A nanobody against the DUF1660 prophage protein from Leeuwenhoekiella faces a chemically mixed site. Aromatic and aliphatic side chains on short strands and loops lie beside acids, bases and exposed backbone, so the binder has to cover greasy patches while finding partners for the polar groups it buries. All structures and binding effects here are model predictions, and none comes from an experiment.

Target sequence, possibly one domain of the protein: MSIKAQTKNPFKRLQCKLFGHRYAILRSYQTNKKEYECSHCQKQFTENDFGELEALTPKLRRINEVMEKFYVFKNARRRSA

Starting nanobody: QVQLVESGGGSAQPGGSLRLSCAVSGSISSDDILGWFRQAPGKQRELVARIEVDDGSTNYADSVKGRFTISRDNGWNTVYLQSNSLKPEDSAVYYCNVLGIDPDTGGLQNYWGQGTQVTVSS

Co-folded model of the target and the binder:
Amino acid sequence: MSIKAQTKNPFKRLQCKLFGHRYAILRSYQTNKKEYECSHCQKQFTENDFGELEALTPKLRRINEVMEKFYVFKNARRRSA
Amino acid sequence: QVQLVESGGGSAQPGGSLRLSCAVSGSISSDDILGWFRQAPGKQRELVARIEVDDGSTNYADSVKGRFTISRDNGWNTVYLQSNSLKPEDSAVYYCNVLGIDPDTGGLQNYWGQGTQVTVSS
């Protein structure tokens, strides 16, 4: 059984808190929503409803995915008319 | 550094139109997203419309879909919001926004203008 060794990166997270993250785009949705990852500490982020970044949780990722499915469904309906 | 200056706000009657402009100074990269948010008194700021630099794709809040159109000039020096069929609930301060990543540093670039007031009489 592997232990969750990634939780042992508190020093890199502290360094990013003090000096800022280095962001890279992790995933882009057709809703224009994006998900980001810090290349130094691997913390993940998404945009909230107010236009600011917040920590990416499994719940927020699920919301982003469901919102994209609805967006694609609505646009497919318009094209098929 | 990116600077954003909104203009074109003002008063309108219900059913009227306003065209908001956002002057964009500084470097825009292909991964950037530009857009408009709004905030009414006592309410949370909410998305109105967004446009991606790389392919021009747009997204709108349900409350403005079909009435508002986001656009830009060819050089991304100005982003517009054409606001038609205005309603009293559209009254708010409208903010231009750029969200992106500095390609040299990897730092977050989340810039906001100072806002322009739109007031639709009831």

Residues are numbered sequentially along each chain, not by an antibody scheme. Substitutions are always in the binder, and each mutant is made from and compared with the running best, initially the starting design.

R50G/T58A/D104E changes two CDR2 residues and one in CDR3. R50 forms a salt bridge with target E47, while T58 grazes target N32 and Y71, and D104 grazes target R22. The mutant is predicted to impair binding severely, and no reliable complex emerges. Losing the salt bridge is a plausible cause, but the three substitutions cannot be separated.

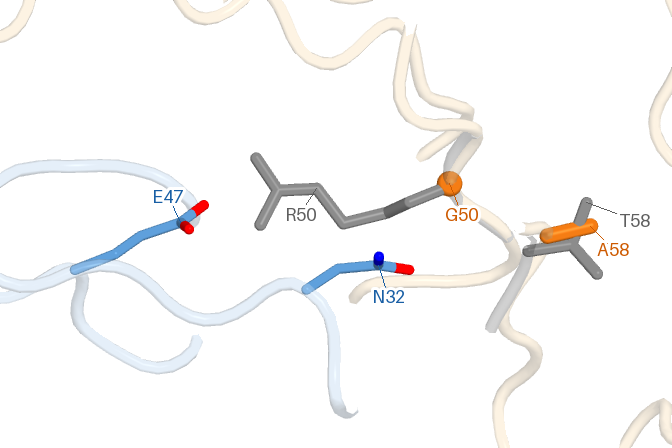
R50G and T58A overlaid on the earlier pose near target N32 and E47, with old side chains gray, new ones orange and target residues blue. These views use one predicted model apiece and draw its polar contacts as dashes; the text follows the consensus of the predictions, so the two can differ.

I101A shortens a CDR3 side chain that rests against target Y23, A24 and Y36. By the model, this mutant is far less likely to bind, with no dependable pose. A methyl group probably cannot fill the hydrophobic patch that isoleucine covers.

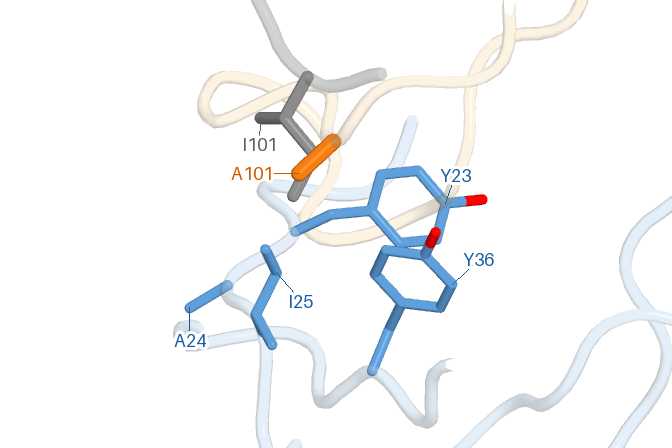
I101A overlaid on the earlier pose, with target Y23, A24, I25 and Y36.

T58R puts a long cation in CDR2, where threonine only brushes target N32 and Y71. Predicted binding suffers heavily, and the binder's placement becomes uncertain. Such faint original contacts do not explain the loss, though arginine may be hard to accommodate here.

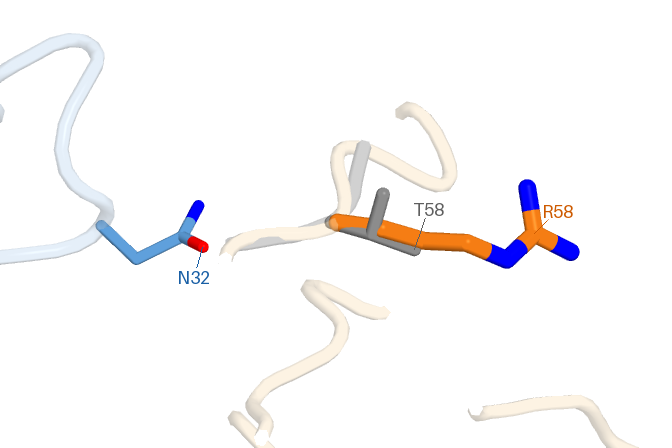
T58R overlaid on the earlier pose, beside target N32.

I33E/D104E/L108W alters I33 in CDR1, which packs against target N32, along with the peripheral D104 and CDR3's L108, which lies on target Y23 and L53. The combination is predicted to impair binding greatly and yields no credible pose. Either the new charge at 33 or the bulky indole at 108 could be responsible.

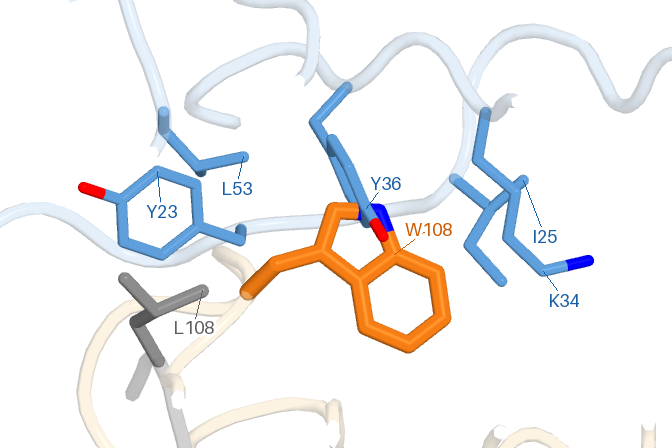
L108W overlaid on the earlier pose, among target Y23, I25, K34, Y36 and L53.

I33Y replaces the isoleucine against target N32 with a phenol ring. The model makes this mutant much less likely to bind and cannot place it with confidence. The ring may be too large for this part of the interface.

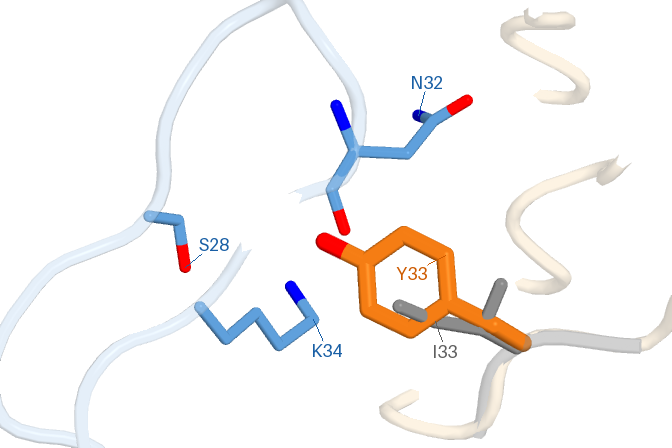
I33Y overlaid on the earlier pose, with target S28, N32 and K34.

D104L/G106V/L108M reworks CDR3. D104 skims target R22, G106 makes a backbone-to-backbone hydrogen bond with target Y23, and L108 covers target Y23 and L53. A large impairment of binding is predicted, without a settled pose. A branched side chain at 106 could disturb the backbone pairing, although the other substitutions may contribute.

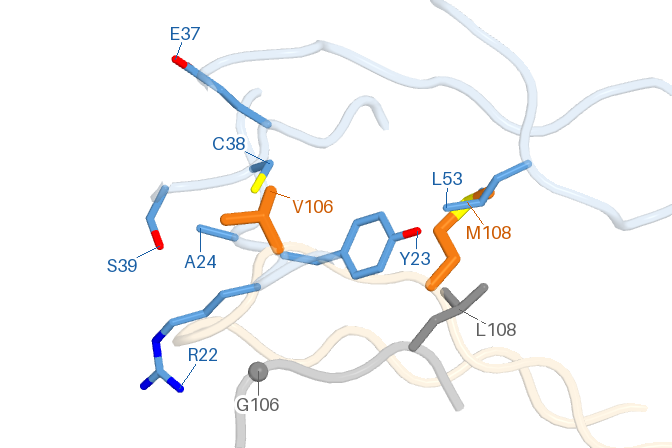
G106V and L108M overlaid on the earlier pose, near target R22, Y23, A24 and L53.

G107N adds an amide to a CDR3 glycine in light contact with target H21 and Y23. This mutant is far less likely to bind, by the model, and has no trustworthy pose. The contacts offer no clear reason.

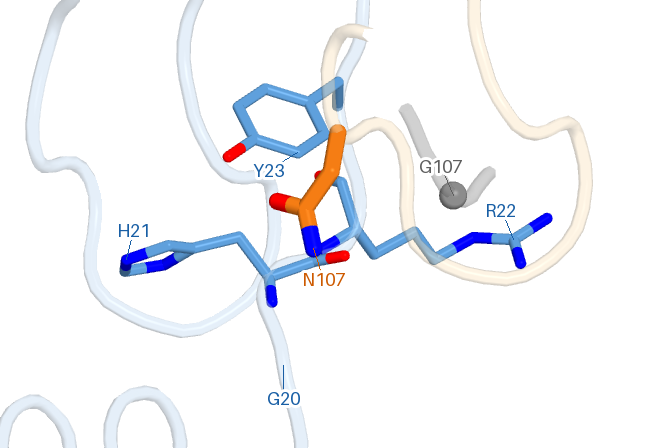
G107N overlaid on the earlier pose, with target G20, H21, R22 and Y23.

I33S/S57H/G107Q touches all three CDRs. I33 packs against target N32, S57 in CDR2 just reaches the same residue, and G107 skims target H21 and Y23. The mutant is predicted to improve binding and becomes the running best. S33 hydrogen-bonds to target K34. H57 bonds to the target's Q30 backbone, N32 and Y71, and also packs against Y71, while Q107 remains peripheral.

Elsewhere, binder D31 gains a backbone hydrogen bond to target K34, R50 settles against target N32, and N110 bonds to target E52, though N59 loses its backbone bond to target N32. The richer polar network probably helps, but credit belongs to the set. Since glutamine is accepted here, position 107 evidently need not always be glycine.

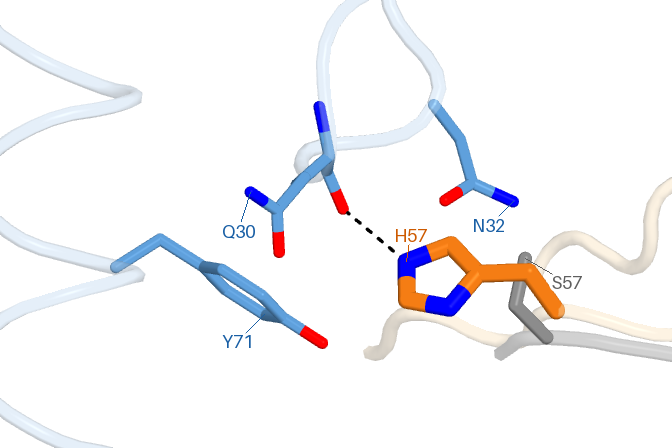
S57H with target Q30, N32 and Y71.

G106Y places a ring on the CDR3 residue whose backbone pairs with target Y23. It is predicted to impair binding sharply, leaving no reliable pose. As this is the only substitution, it suggests that the pairing needs glycine's small size or conformational freedom.

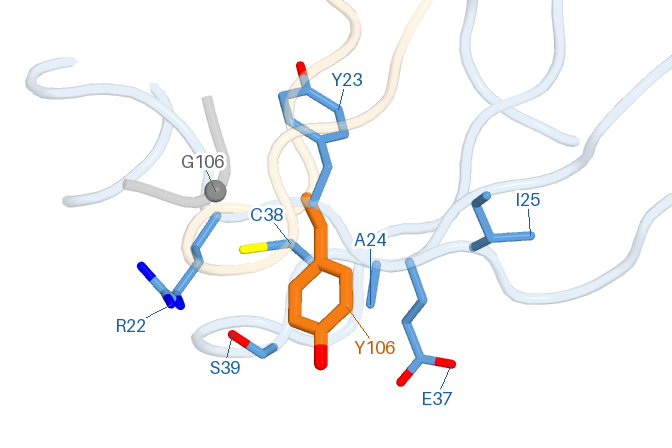
G106Y overlaid on the earlier pose, near target R22, Y23, A24 and E37.

I101D/G106Q/L108P changes three CDR3 residues that converge on target Y23, two through side-chain packing and G106 through its backbone. The model finds the mutant much less likely to bind and gives no convincing complex. A carboxylate on a hydrophobic patch, the loss of glycine and a backbone-restricting proline are each plausible causes.

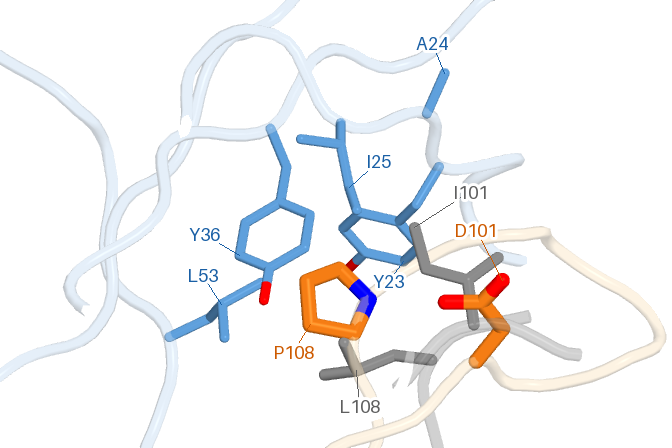
I101D and L108P overlaid on the earlier pose, with target Y23, A24, I25, Y36 and L53.

R50Y/T58V/G106R replaces R50, which pairs with target E47 and lies against target N32, together with the lightly engaged T58 and the backbone-bonded G106. Predicted binding is badly impaired, and the pose is unresolved. Tyrosine cannot keep the salt bridge, but replacing G106 may be enough to account for the result.

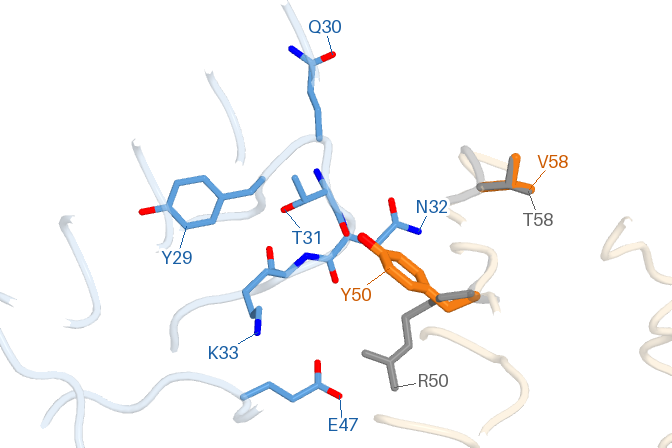
R50Y and T58V overlaid on the earlier pose, near target Q30, T31, N32 and E47.

H57T removes the CDR2 imidazole from a residue engaging target Q30, N32 and Y71. The mutant is less likely to bind, by the model. T57 merely grazes target N32, and the binder also loses D31's backbone bond to target K34 and N59's packing on target T31. This isolates a contribution from histidine, which probably offers a reach and hydrogen-bonding pattern that threonine cannot.

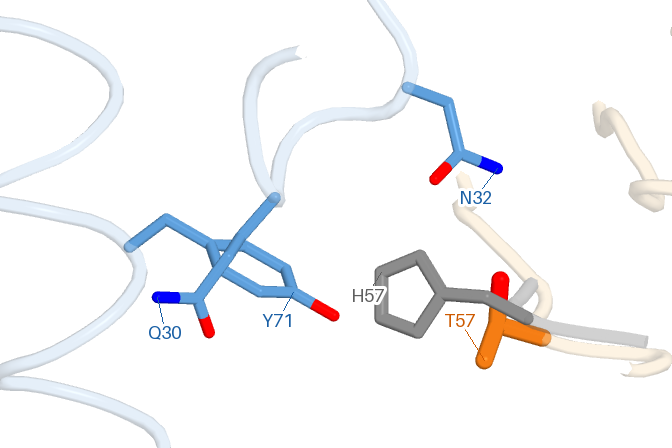
H57T with target Q30, N32 and Y71.

R50K exchanges one cation for another at the CDR2 position contacting target E47 and N32. The substitution is predicted to improve binding and is carried forward into the running best. K50 keeps both the salt bridge and the packing, and adds a hydrogen bond to the target's N32 backbone. Its compact ammonium group may serve both partners more easily than a broad guanidinium.

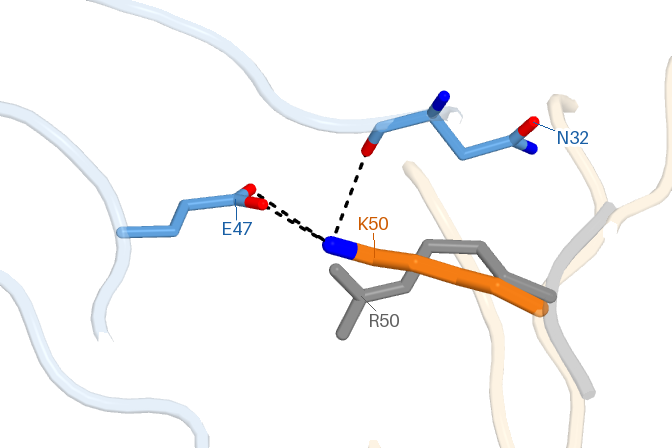
R50K with target N32 and E47.

L99E introduces an acid in CDR3, where leucine packs against target E47 and L53. The model predicts a severe impairment of binding and finds no secure pose. Glutamate would give up hydrophobic contact and bring a like charge up to target E47.

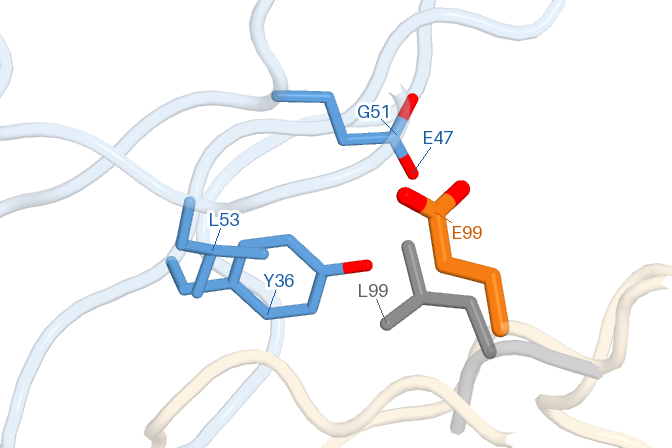
L99E overlaid on the earlier pose, with target Y36, E47, G51 and L53.

S33Y enlarges the CDR1 serine that hydrogen-bonds to target K34. By the model, the mutant is far less likely to bind. Y33 packs against and bonds to target E47, but the K34 bond is gone, as is the bond from binder E52 to target N32. Tyrosine now fares poorly in two backgrounds, suggesting that its bulk disturbs the neighbors more than its own contacts can repay.

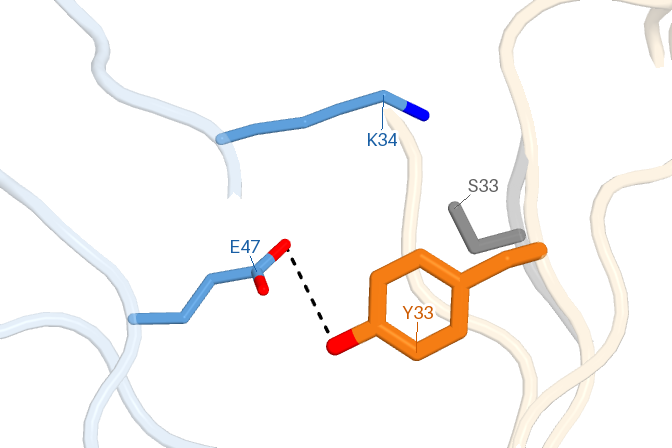
S33Y with target K34 and E47.

I51R/H57Y/L99I changes I51 in CDR2, which hardly reaches target N32, H57, which engages target Q30, N32 and Y71, and L99, which rests on target E47 and L53. The mutant is predicted to impair binding greatly. R51 stays marginal. Y57 keeps the bond to the target's Q30 backbone and packs on Q30 and N32, but lacks histidine's N32 bonds and Y71 packing. I99 makes only glancing contacts. Binder D31 also leaves target I25, and N110 loses its bond to target E52. The damage appears spread out and cannot be assigned to one substitution.

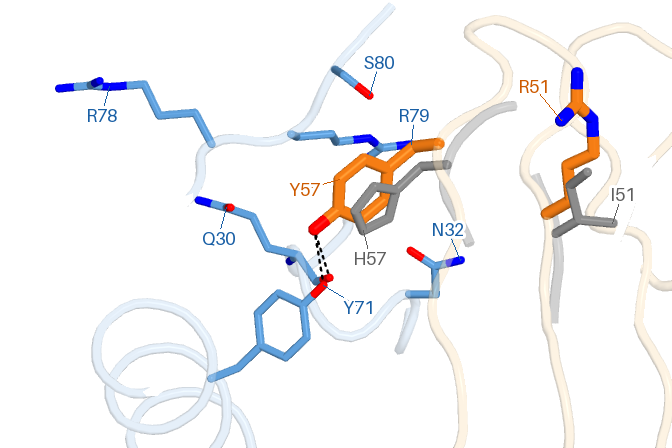
H57Y and I51R, with target Q30, N32, Y71 and R78 to S80.

L99T puts a shorter, polar side chain where leucine meets target E47 and L53. The mutant is much less likely to bind, by the model, and lacks a dependable pose. With no charge introduced, the result suggests that leucine's reach and hydrophobic shape matter in themselves.

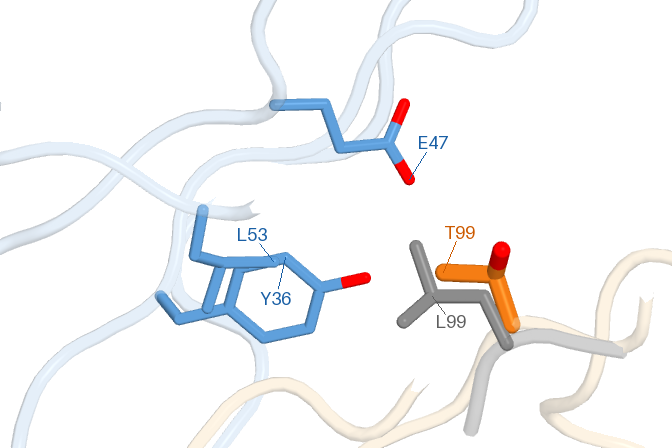
L99T overlaid on the earlier pose, with target Y36, E47 and L53.

G106L adds an aliphatic side chain at the backbone contact with target Y23. A large impairment of binding is predicted, with no well-defined complex. Leucine fares like tyrosine, consistent with a shortage of room or a backbone conformation that suits glycine.

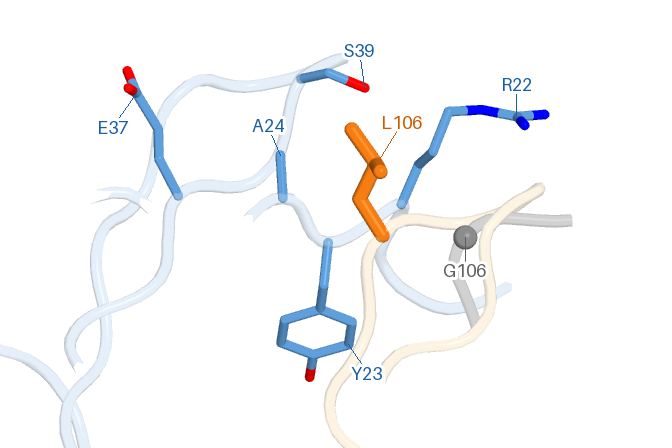
G106L overlaid on the earlier pose, with target R22, Y23, A24, E37 and S39.

The best design overall is I33S/R50K/S57H/G107Q. By the model it is far more likely to bind than the starting nanobody, although its interface is predicted with only moderate confidence.

Final sequence: QVQLVESGGGSAQPGGSLRLSCAVSGSISSDDSLGWFRQAPGKQRELVAKIEVDDGHTNYADSVKGRFTISRDNGWNTVYLQSNSLKPEDSAVYYCNVLGIDPDTGQLQNYWGQGTQVTVSS

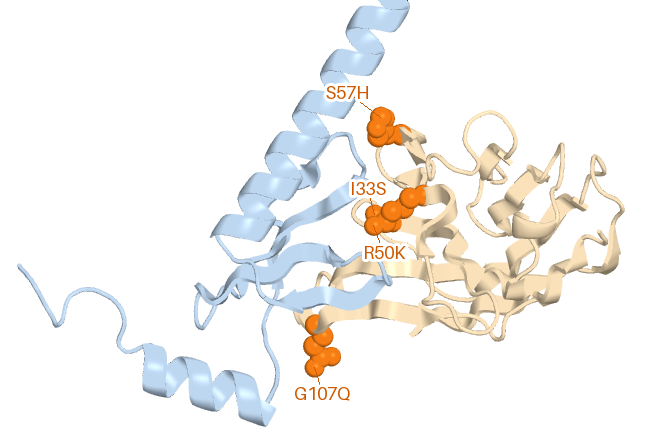
The final complex, with the target pale blue, the binder pale orange and the side chains that differ from the start as orange spheres.

For this target, the predictions favor a hydrophobic CDR3 beside a polar network from CDR1 and CDR2. Binder L99 and I101 cover the surface formed by target Y23, A24, Y36, E47 and L53, and G106 pairs with the target's Y23 backbone. L108 adds to this packing, though it is never changed alone. On the polar side, the preference is for lysine at 50 to meet target E47 and N32, and histidine at 57 to span target Q30, N32 and Y71. Serine at 33 reaches target K34, but its benefit is not isolated.

Binder E52, paired with target K34, and framework F37, Q44, R45 and W112, gathered around target F50, G51 and E52, also contribute contacts but are untested. Binder K65 sits close to target K74, an unresolved meeting of like charges. The predictions argue against replacing G106, shortening I101, putting acidic or small polar residues at 99, and introducing tyrosine at 33, arginine at 58 or asparagine at 107. Those last two cases warn that a position making little contact is not necessarily free to change.